Designing a minibinder for ribosomal protein uS17

A binder for small ribosomal subunit protein uS17 faces a site of strands and loops where oily side chains lie among charged ones. The chemical problem is to cover nonpolar surface without leaving polar groups cut off from both water and a partner.

Target sequence: METKKQTKKTEAAPKNERSIGIDVPFPQKSCTEEKCPFHGNLKVHGRIFVGTVIKDVFHKTVTIEFARQFYVPKYERYEKRRTRIKAHIPACLDVAKGDMLKIAETRPLSKTKNFVAVEVMKE

Starting design, a helical minibinder of 81 residues: GERELREYLRVMKRFMRRNHMYFYFQVLLQYLSEREIVRLAMDYLKMSAEEFERLANDPEFRRRMRRFFIRLIREAMERAQ

Backbone model:
């Protein structure tokens, strides 16, 4: 009986919880914000990144940073690349400096902001 | 060997898809090879792919694996800084 299908897990979500098109848990807090991918009308699409919040939240905006090393075959060595991205923080997510934050691409929200936070990744 | 790693990788990917964790693997691939990721998991868990599959639906095992992946991502990102 319980082994019929795993689809039951997705159907067990509360009625007011909907998929936003990516694989993230729905926030426990609610909000009324229009620029919320969970509770408002903001659509997410395109690229998704994970980075560390390097500045405190200011005006519902954070900056995340991630770096990686990649191999450059021509020079037979690794190069470090570092990327900083500004993201909107919906009211239903509690984000602090140092958190690992998953962000997803959206329509432009301001001149330099076209990502929104979708998950605070905690151990 | 190589077959054992391939089997373990396949089992892990299926587990991650079922449990909404596959994105963590994709993030890890920005820092580590598939081989390195599987080796780290095998060293941490000390279990066979068969044992892994038997535990795949256990909620406590799922929570343990989620914590493992998030910790590994954090460590990889810190090392890359």
């Amino acid at each position: 009986m319980e082994t019929k299908k795993q689809t039951k897990k997705t159907e067990a979500a509360p009625k007011n919880e909907r998929s936003i098109g990516i694989d993230v848990p729905f926030p426990q807090k609610s909000c009324t914000e229009e620029k919320c991918p969970f509770h408002g009308n903001l659509k997410v699409h395109g690229r998704i990144f994970v980075g560390t919040v390097i500045k405190d939240v200011f005006h519902k905006t954070v900056t995340i940073e991630f770096a990686r090393q990649f191999y450059v075959p021509k020079y037979e060595r690794y190069e470090k690349r570092r990327t900083r991205i500004k993201a909107h923080i919906p009211a239903c997510l509690d984000v602090a400096k140092g958190d690992m934050l998953k962000i997803a691409e959206t329509r432009p929200l301001s001149k330099t902001k076209n990502f929104v936070a979708v998950e605070v990744m905690k151990e | 060997g190589e077959r054992e790693l391939r089997e373990y990788l396949r089992v892990m990917k299926r587990f991650m898809r079922r449990n909404h964790m596959y994105f963590y693997f994709q993030v890890l691939l920005q820092y580590l090879s598939e081989r390195e990721i599987v080796r780290l998991a095998m060293d941490y868990l000390k279990m066979s792919a068969e044992e892994f599959e038997r535990l795949a639906n256990d909620p406590e095992f799922r929570r343990r694996m989620r914590r493992f992946f998030i910790r590994l991502i954090r460590e990889a990102m810190e090392r890359a800084q």

Every structure and binding outcome here is a computational prediction, not a measurement. Each round makes substitutions in the incumbent, the best design so far.

Round 1. What does Asn57→Gln + Ala80→Glu do to the starting design? Binder Asn57 sits in a loop and Ala80 in helix 5; their contacts are unknown because the design has no reliable placement on the target. Result: Predicted affinity is about the same, and the starting design stays. The variant cannot be placed reliably either.

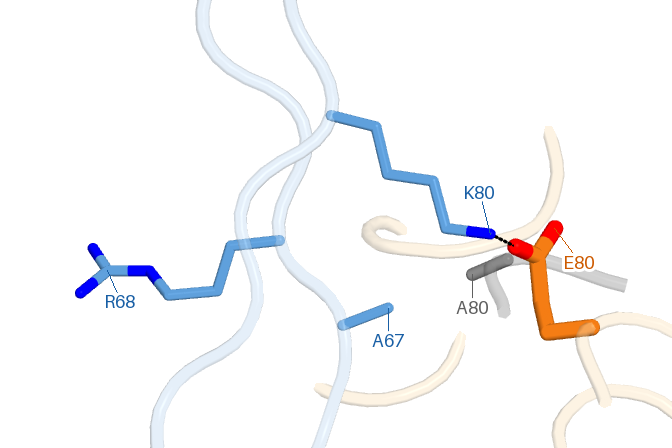
Ala80→Glu near target Ala67, Arg68 and Lys80, with the old side chain gray, the new one orange and target residues blue. Only one of the repeated predictions is pictured each time, with dashes for its possible hydrogen bonds; only those that persist from model to model count as bonds in the text.

Round 2. What happens with Phe23→Thr in helix 2? The binder's phenylalanine has no assignable contacts. Result: Predicted affinity rises, and this becomes the incumbent. The binder now has a defined position, with Thr23 resting against target Asp23 and Ile48 and hydrogen bonding to the Asp23 backbone and Lys102. A small side chain with a hydroxyl probably suits this partly polar spot better than a bulky ring.

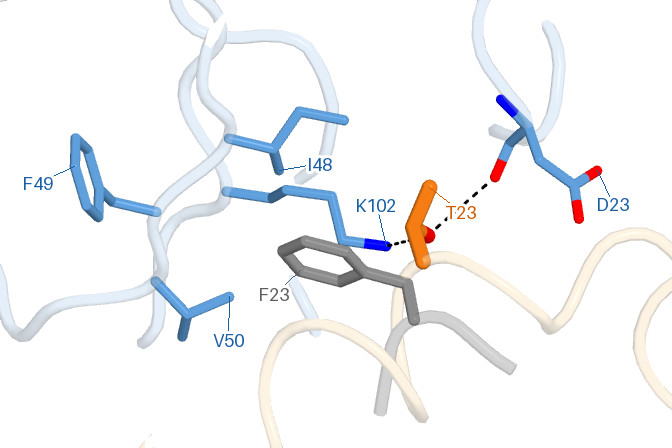
Phe23→Thr among target Asp23, Ile48, Phe49, Val50 and Lys102.

Round 3. Does Arg71→Tyr in helix 5 matter? The arginine has no lasting contact with the target. Result: Predicted affinity holds level, and the incumbent stays. Tyrosine finds no steady partner either, which may explain why the exchange matters little.

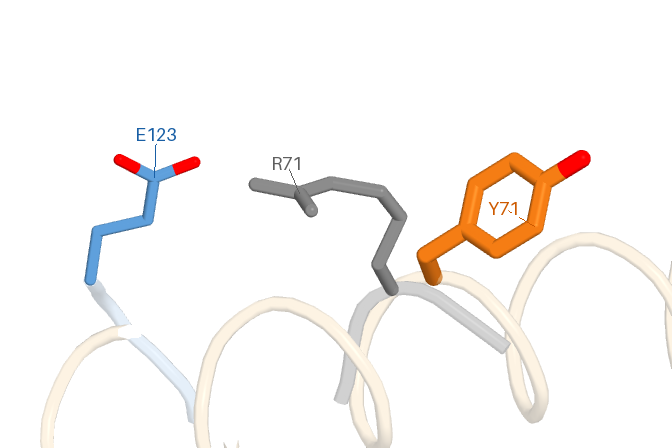
Arg71→Tyr with target Glu123.

Round 4. How does His20→Asn + Arg74→Ser fare? Binder His20, in a loop, touches and hydrogen bonds to target Asp23, while Arg74 in helix 5 lies against target Met100. Result: The pair matches the incumbent in silico and is not kept. Asn20 meets target Val24 and Pro25, and Ser74 retains Met100. Binder Thr23 and Ile73 pick up target Val24 and Val50 respectively, while binder Gln81 loses its backbone hydrogen bond to target Lys80, so gains and losses may cancel.

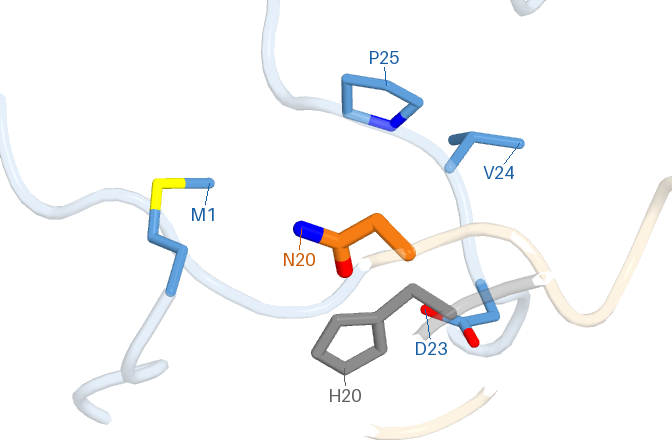
His20→Asn near target Asp23, Val24 and Pro25.

Round 5. What follows from Ile70→Glu in helix 5? The isoleucine rests against target Glu123. Result: The variant is predicted to bind more weakly and is dropped. It no longer has a dependable placement, plausibly because a negative charge replaces nonpolar packing beside an acidic target residue.

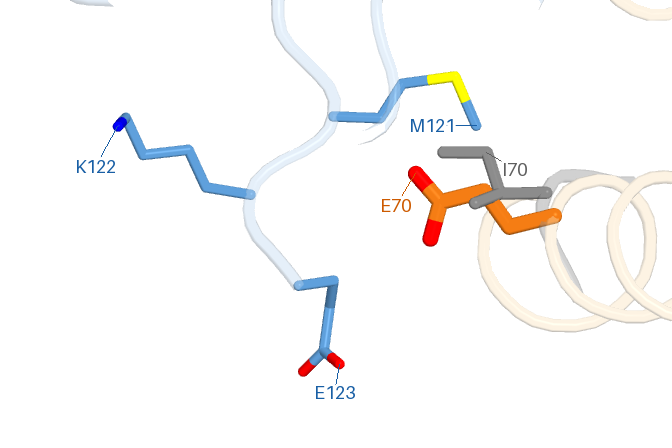
Ile70→Glu near target Met121, Lys122 and Glu123.

Round 6. What is the effect of Arg71→His + Gln81→Arg? Binder Arg71 has no steady partner, and the terminal Gln81 hydrogen bonds through its backbone to target Lys80. Result: Predicted affinity hardly moves, and neither substitution is kept. His71 remains unengaged, and Arg81 preserves the bond, as expected of an interaction that does not use the side chain.

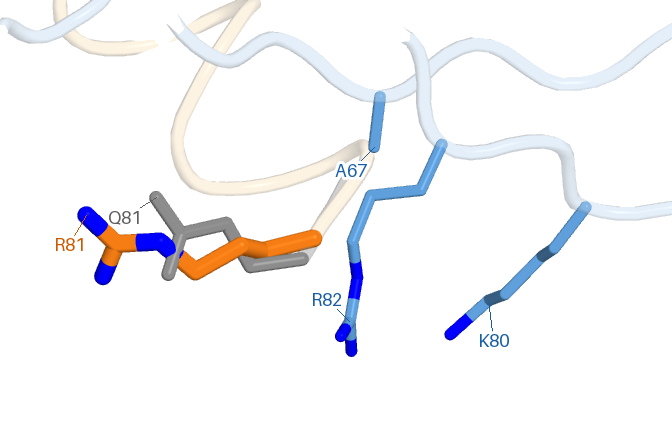
Gln81→Arg near target Ala67, Lys80 and Arg82.

Round 7. How does Tyr24→Asp in helix 2 compare? The tyrosine lies against target Lys102 and Met121 and hydrogen bonds to Glu119. Result: Predicted affinity rises sharply, making this the incumbent. Asp24 forms a salt bridge with target Lys102, and binder Thr23 now also reaches target Ile22 and Val24. The charge pair and closer seating apparently outweigh the like charges now near each other: binder Asp24 with target Glu119, and binder Arg66 with target Lys102.

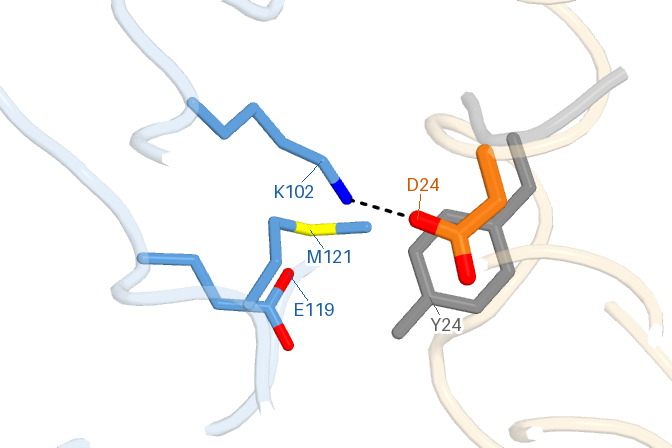
Tyr24→Asp beside target Lys102, Glu119 and Met121.

Round 8. What does Gln30→Glu do in helix 2? The glutamine hydrogen bonds to the backbone of target Ile48 and leans on Phe49. Result: Predicted affinity falls, so Gln30 stays. Glu30 loses these contacts and only grazes target Arg47. Glutamine's amide can donate a hydrogen bond to a backbone carbonyl, whereas a carboxylate cannot, which is the likely cost.

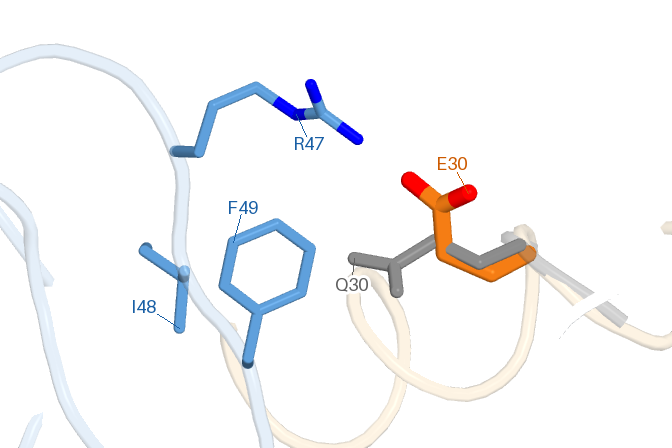
Gln30→Glu beside target Arg47, Ile48 and Phe49.

Round 9. What about Ile70→Asp? In this incumbent, the isoleucine contacts target Met121, Lys122 and Glu123. Result: The variant underperforms badly in silico and is discarded. As with glutamate here, the binder loses its reliable placement. Both results suggest that this position needs nonpolar bulk or tolerates negative charge poorly; aspartate may also destabilize helix 5.

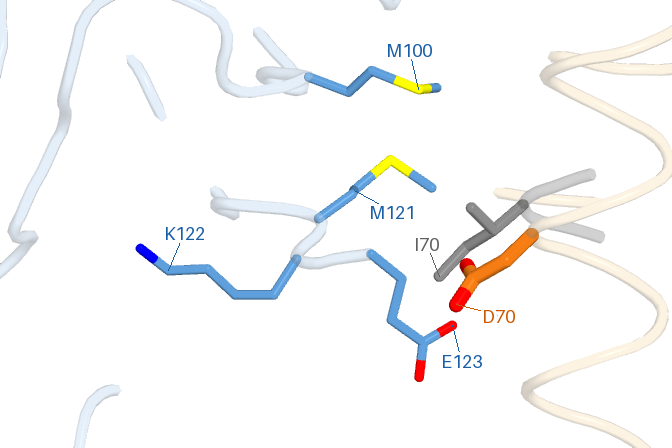
Ile70→Asp near target Met100, Met121, Lys122 and Glu123.

Round 10. What comes of Arg18→Glu + Gln30→Glu? Binder Arg18 in helix 1 has no steady contact, while Gln30 engages the target's Ile48 backbone and Phe49. Result: The pair is expected to reduce affinity and is not kept. Glu18 stays unengaged, and Glu30 forms a salt bridge with target Arg47. The bridge seems not to replace the glutamine's contacts, although an effect of Glu18 cannot be excluded.

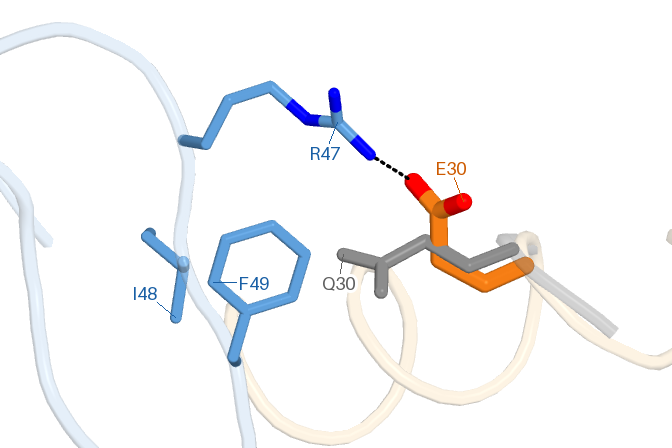
Gln30→Glu with target Arg47, Ile48 and Phe49.

Round 11. How does Gln30→Glu + Ala56→Ser fare? Binder Gln30 contacts target Ile48 and Phe49, and Ala56 in helix 4 has no lasting partner. Result: Predicted affinity falls, and the incumbent stands. Ser56 gains no steady contact, while Glu30 makes salt bridges with target Arg47 and Arg68. Every Glu30 variant underperforms in silico, suggesting that the amide's backbone bond and packing are worth more here than charge pairing.

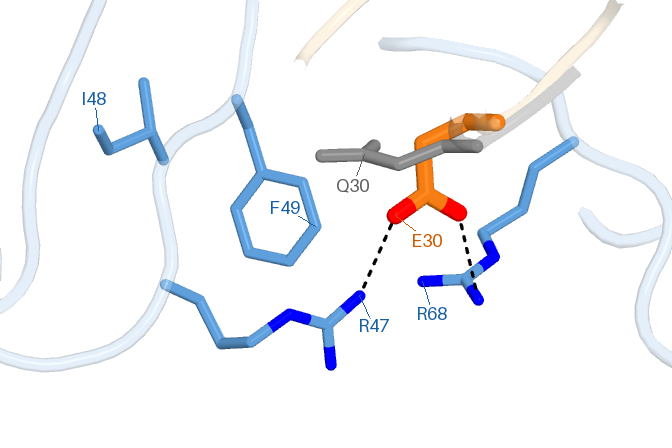
Gln30→Glu among target Arg47, Ile48, Phe49 and Arg68.

Round 12. Does Arg67→Lys in helix 5 make a difference? The arginine just brushes target Glu123. Result: Predicted affinity is essentially unchanged, and Arg67 stays. Lys67 lies against the same glutamate, and one long, positive side chain probably serves as well as the other.

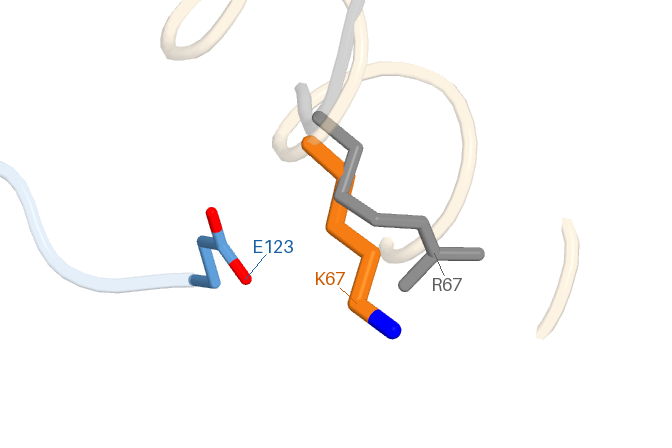
Arg67→Lys beside target Glu123.

Round 13. What happens with Leu5→Met + Leu45→Ala? These binder leucines, in helices 1 and 3, have no steady contact with the target. Result: The variant is predicted to bind more tightly and becomes the incumbent. Neither new side chain engages the target, but the backbone of binder Met21 gains a hydrogen bond to target Asp23. A shift in helix packing could be responsible, though the contacts do not show how, and neither substitution can be credited alone.

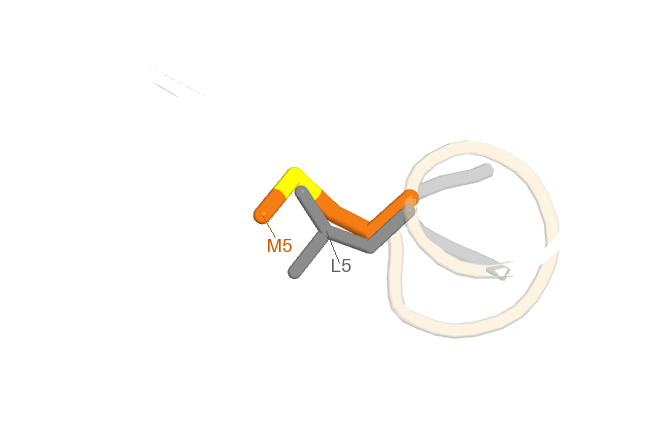
Leu5→Met, with no target residue close enough to be drawn.

Round 14. What does His20→Asn + Arg67→His do? Binder His20 hydrogen bonds to target Asp23 and touches Val24 and Pro25; binder Arg67 rests on target Glu123. Result: The pair performs like the incumbent in silico and is not adopted. Both new residues keep the packing, while Asn20 lacks the hydrogen bond. As in round 4, that bond appears dispensable.

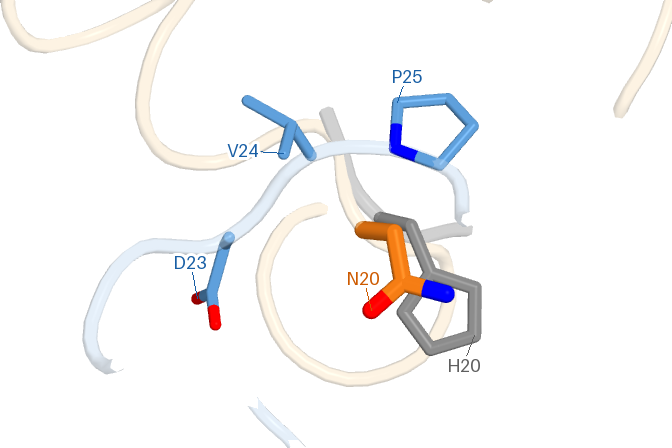
His20→Asn beside target Asp23, Val24 and Pro25.

Round 15. How does Gln26→Leu in helix 2 compare? The glutamine makes only glancing contact with target Ile48. Result: Predicted affinity stays about level, and Gln26 remains. Leu26 has no steady contact, so its nonpolar surface probably goes unused. A new salt bridge between binder Arg71 and target Glu123 brings no evident net benefit.

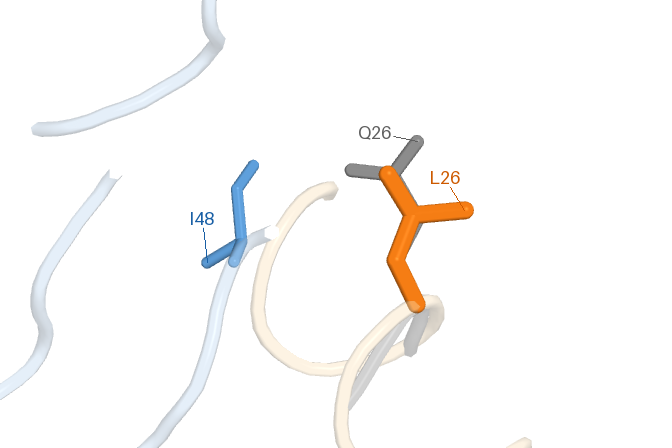
Gln26→Leu near target Ile48.

Round 16. What is the effect of Tyr31→Phe in helix 2? The tyrosine lightly touches target Phe66, Ala67 and Arg68. Result: Predicted affinity falls steeply, and Tyr31 is retained. Phe31 brushes only target Ala67. The substitution removes just a hydroxyl, which points to a role for that group, but such light contacts do not explain so large a loss.

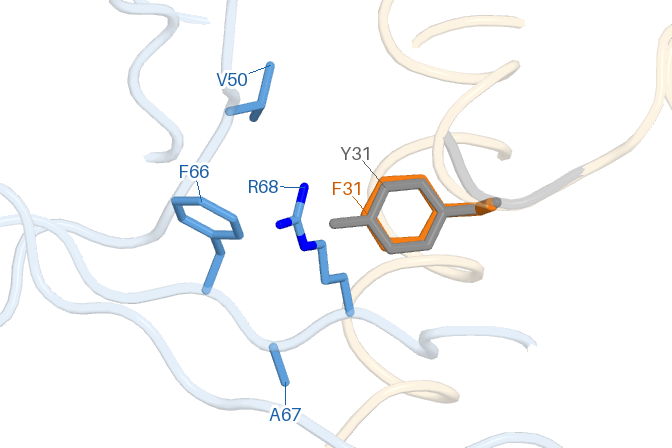
Tyr31→Phe near target Val50, Phe66, Ala67 and Arg68.

Round 17. What does Arg67→Lys do in the present incumbent? The arginine now lies against target Glu123. Result: No clear change in affinity is predicted, and the incumbent stays. Lysine keeps the contact, as histidine does in round 14, suggesting a tolerant position.

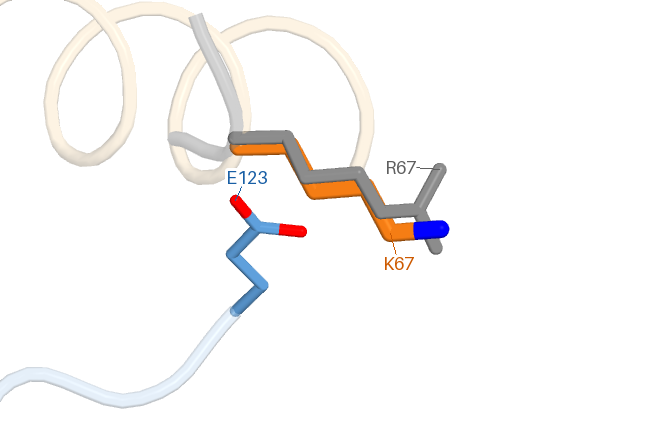
Arg67→Lys with target Glu123.

Round 18. What follows from Ile73→Lys in helix 5? The isoleucine sits on target Val50 and Met100. Result: The variant is predicted to bind far more weakly and is rejected. It cannot be placed with confidence. Lysine would bring a charge onto a nonpolar patch, where the cost of shedding water probably goes unrepaid.

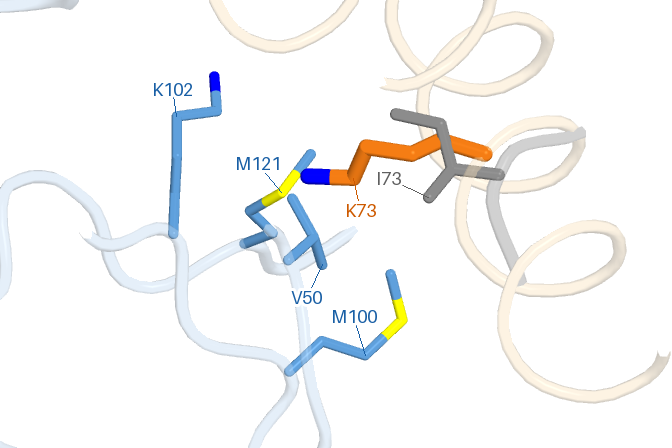
Ile73→Lys, laid onto the earlier design's pose, near target Val50, Met100, Lys102 and Met121.

Round 19. How does Thr23→Met fare? The binder's threonine nestles among target Ile22, Asp23, Val24, Ile48 and Lys102, hydrogen bonding to the Asp23 backbone and Lys102. Result: The substitution is expected to reduce affinity greatly and is not kept. Met23 touches only target Ile48. Binder His20 moves from target Val24 and Pro25 to Asp23, binder Tyr22 loses its backbone bond to Asp23, and binder Met77 gains contact with target Met100. Like phenylalanine, methionine lacks the hydroxyl and is probably too large.

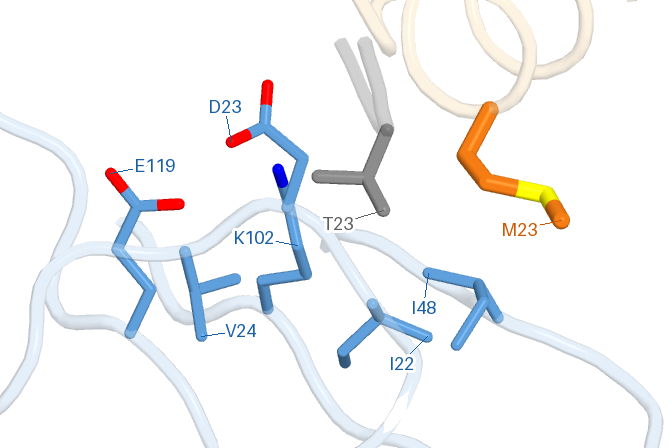
Thr23→Met among target Ile22, Asp23, Val24, Ile48, Lys102 and Glu119.

The best design is the incumbent from round 13, carrying Leu5→Met + Phe23→Thr + Tyr24→Asp + Leu45→Ala. It far outperforms the starting design in silico, and its interface is predicted with confidence.

Final sequence: GEREMREYLRVMKRFMRRNHMYTDFQVLLQYLSEREIVRLAMDYAKMSAEEFERLANDPEFRRRMRRFFIRLIREAMERAQ

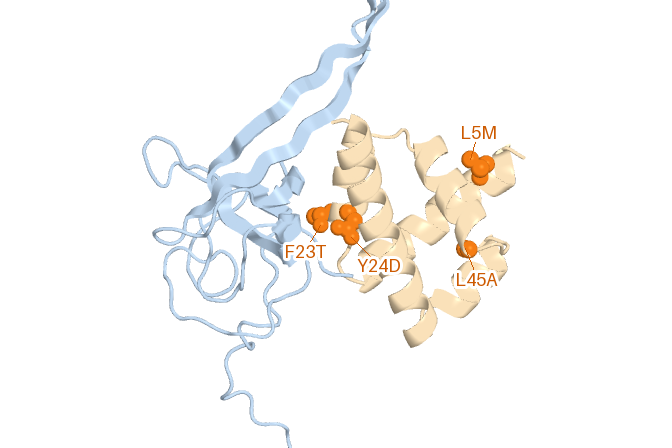
The final complex, with the target pale blue, the binder pale orange and side chains that differ from the start as orange spheres.

What does this target want from a binder? The predictions favor a compact polar anchor at the start of helix 2. Threonine at binder position 23 fits between the target's Asp23 loop and Lys102, and aspartate at 24 pairs with that lysine. The backbones of binder Met21 and Tyr22 add hydrogen bonds to target Asp23. Farther along, the predictions favor a neutral amide at binder position 30, for the target's Ile48 backbone, and tyrosine at 31, for reasons that remain unclear.

On helix 5, they favor nonpolar side chains. Binder Ile73 covers target Val50 and Met100, and isoleucine is preferred to either acid at 70, although it is not among the final design's steady contacts. Binder Val27 and Met77 also cover target Val50, and binder Arg66 pairs with target Glu119, but these positions are untested. Met5 and Ala45 are favored as a pair, apparently acting indirectly, while binder positions 20, 26, 67, 71, 74 and 81 tolerate the substitutions tried.

The predictions disfavor bulky nonpolar residues at binder position 23, glutamate at 30 even when it forms salt bridges, loss of the hydroxyl at 31, acids at 70 and lysine at 73.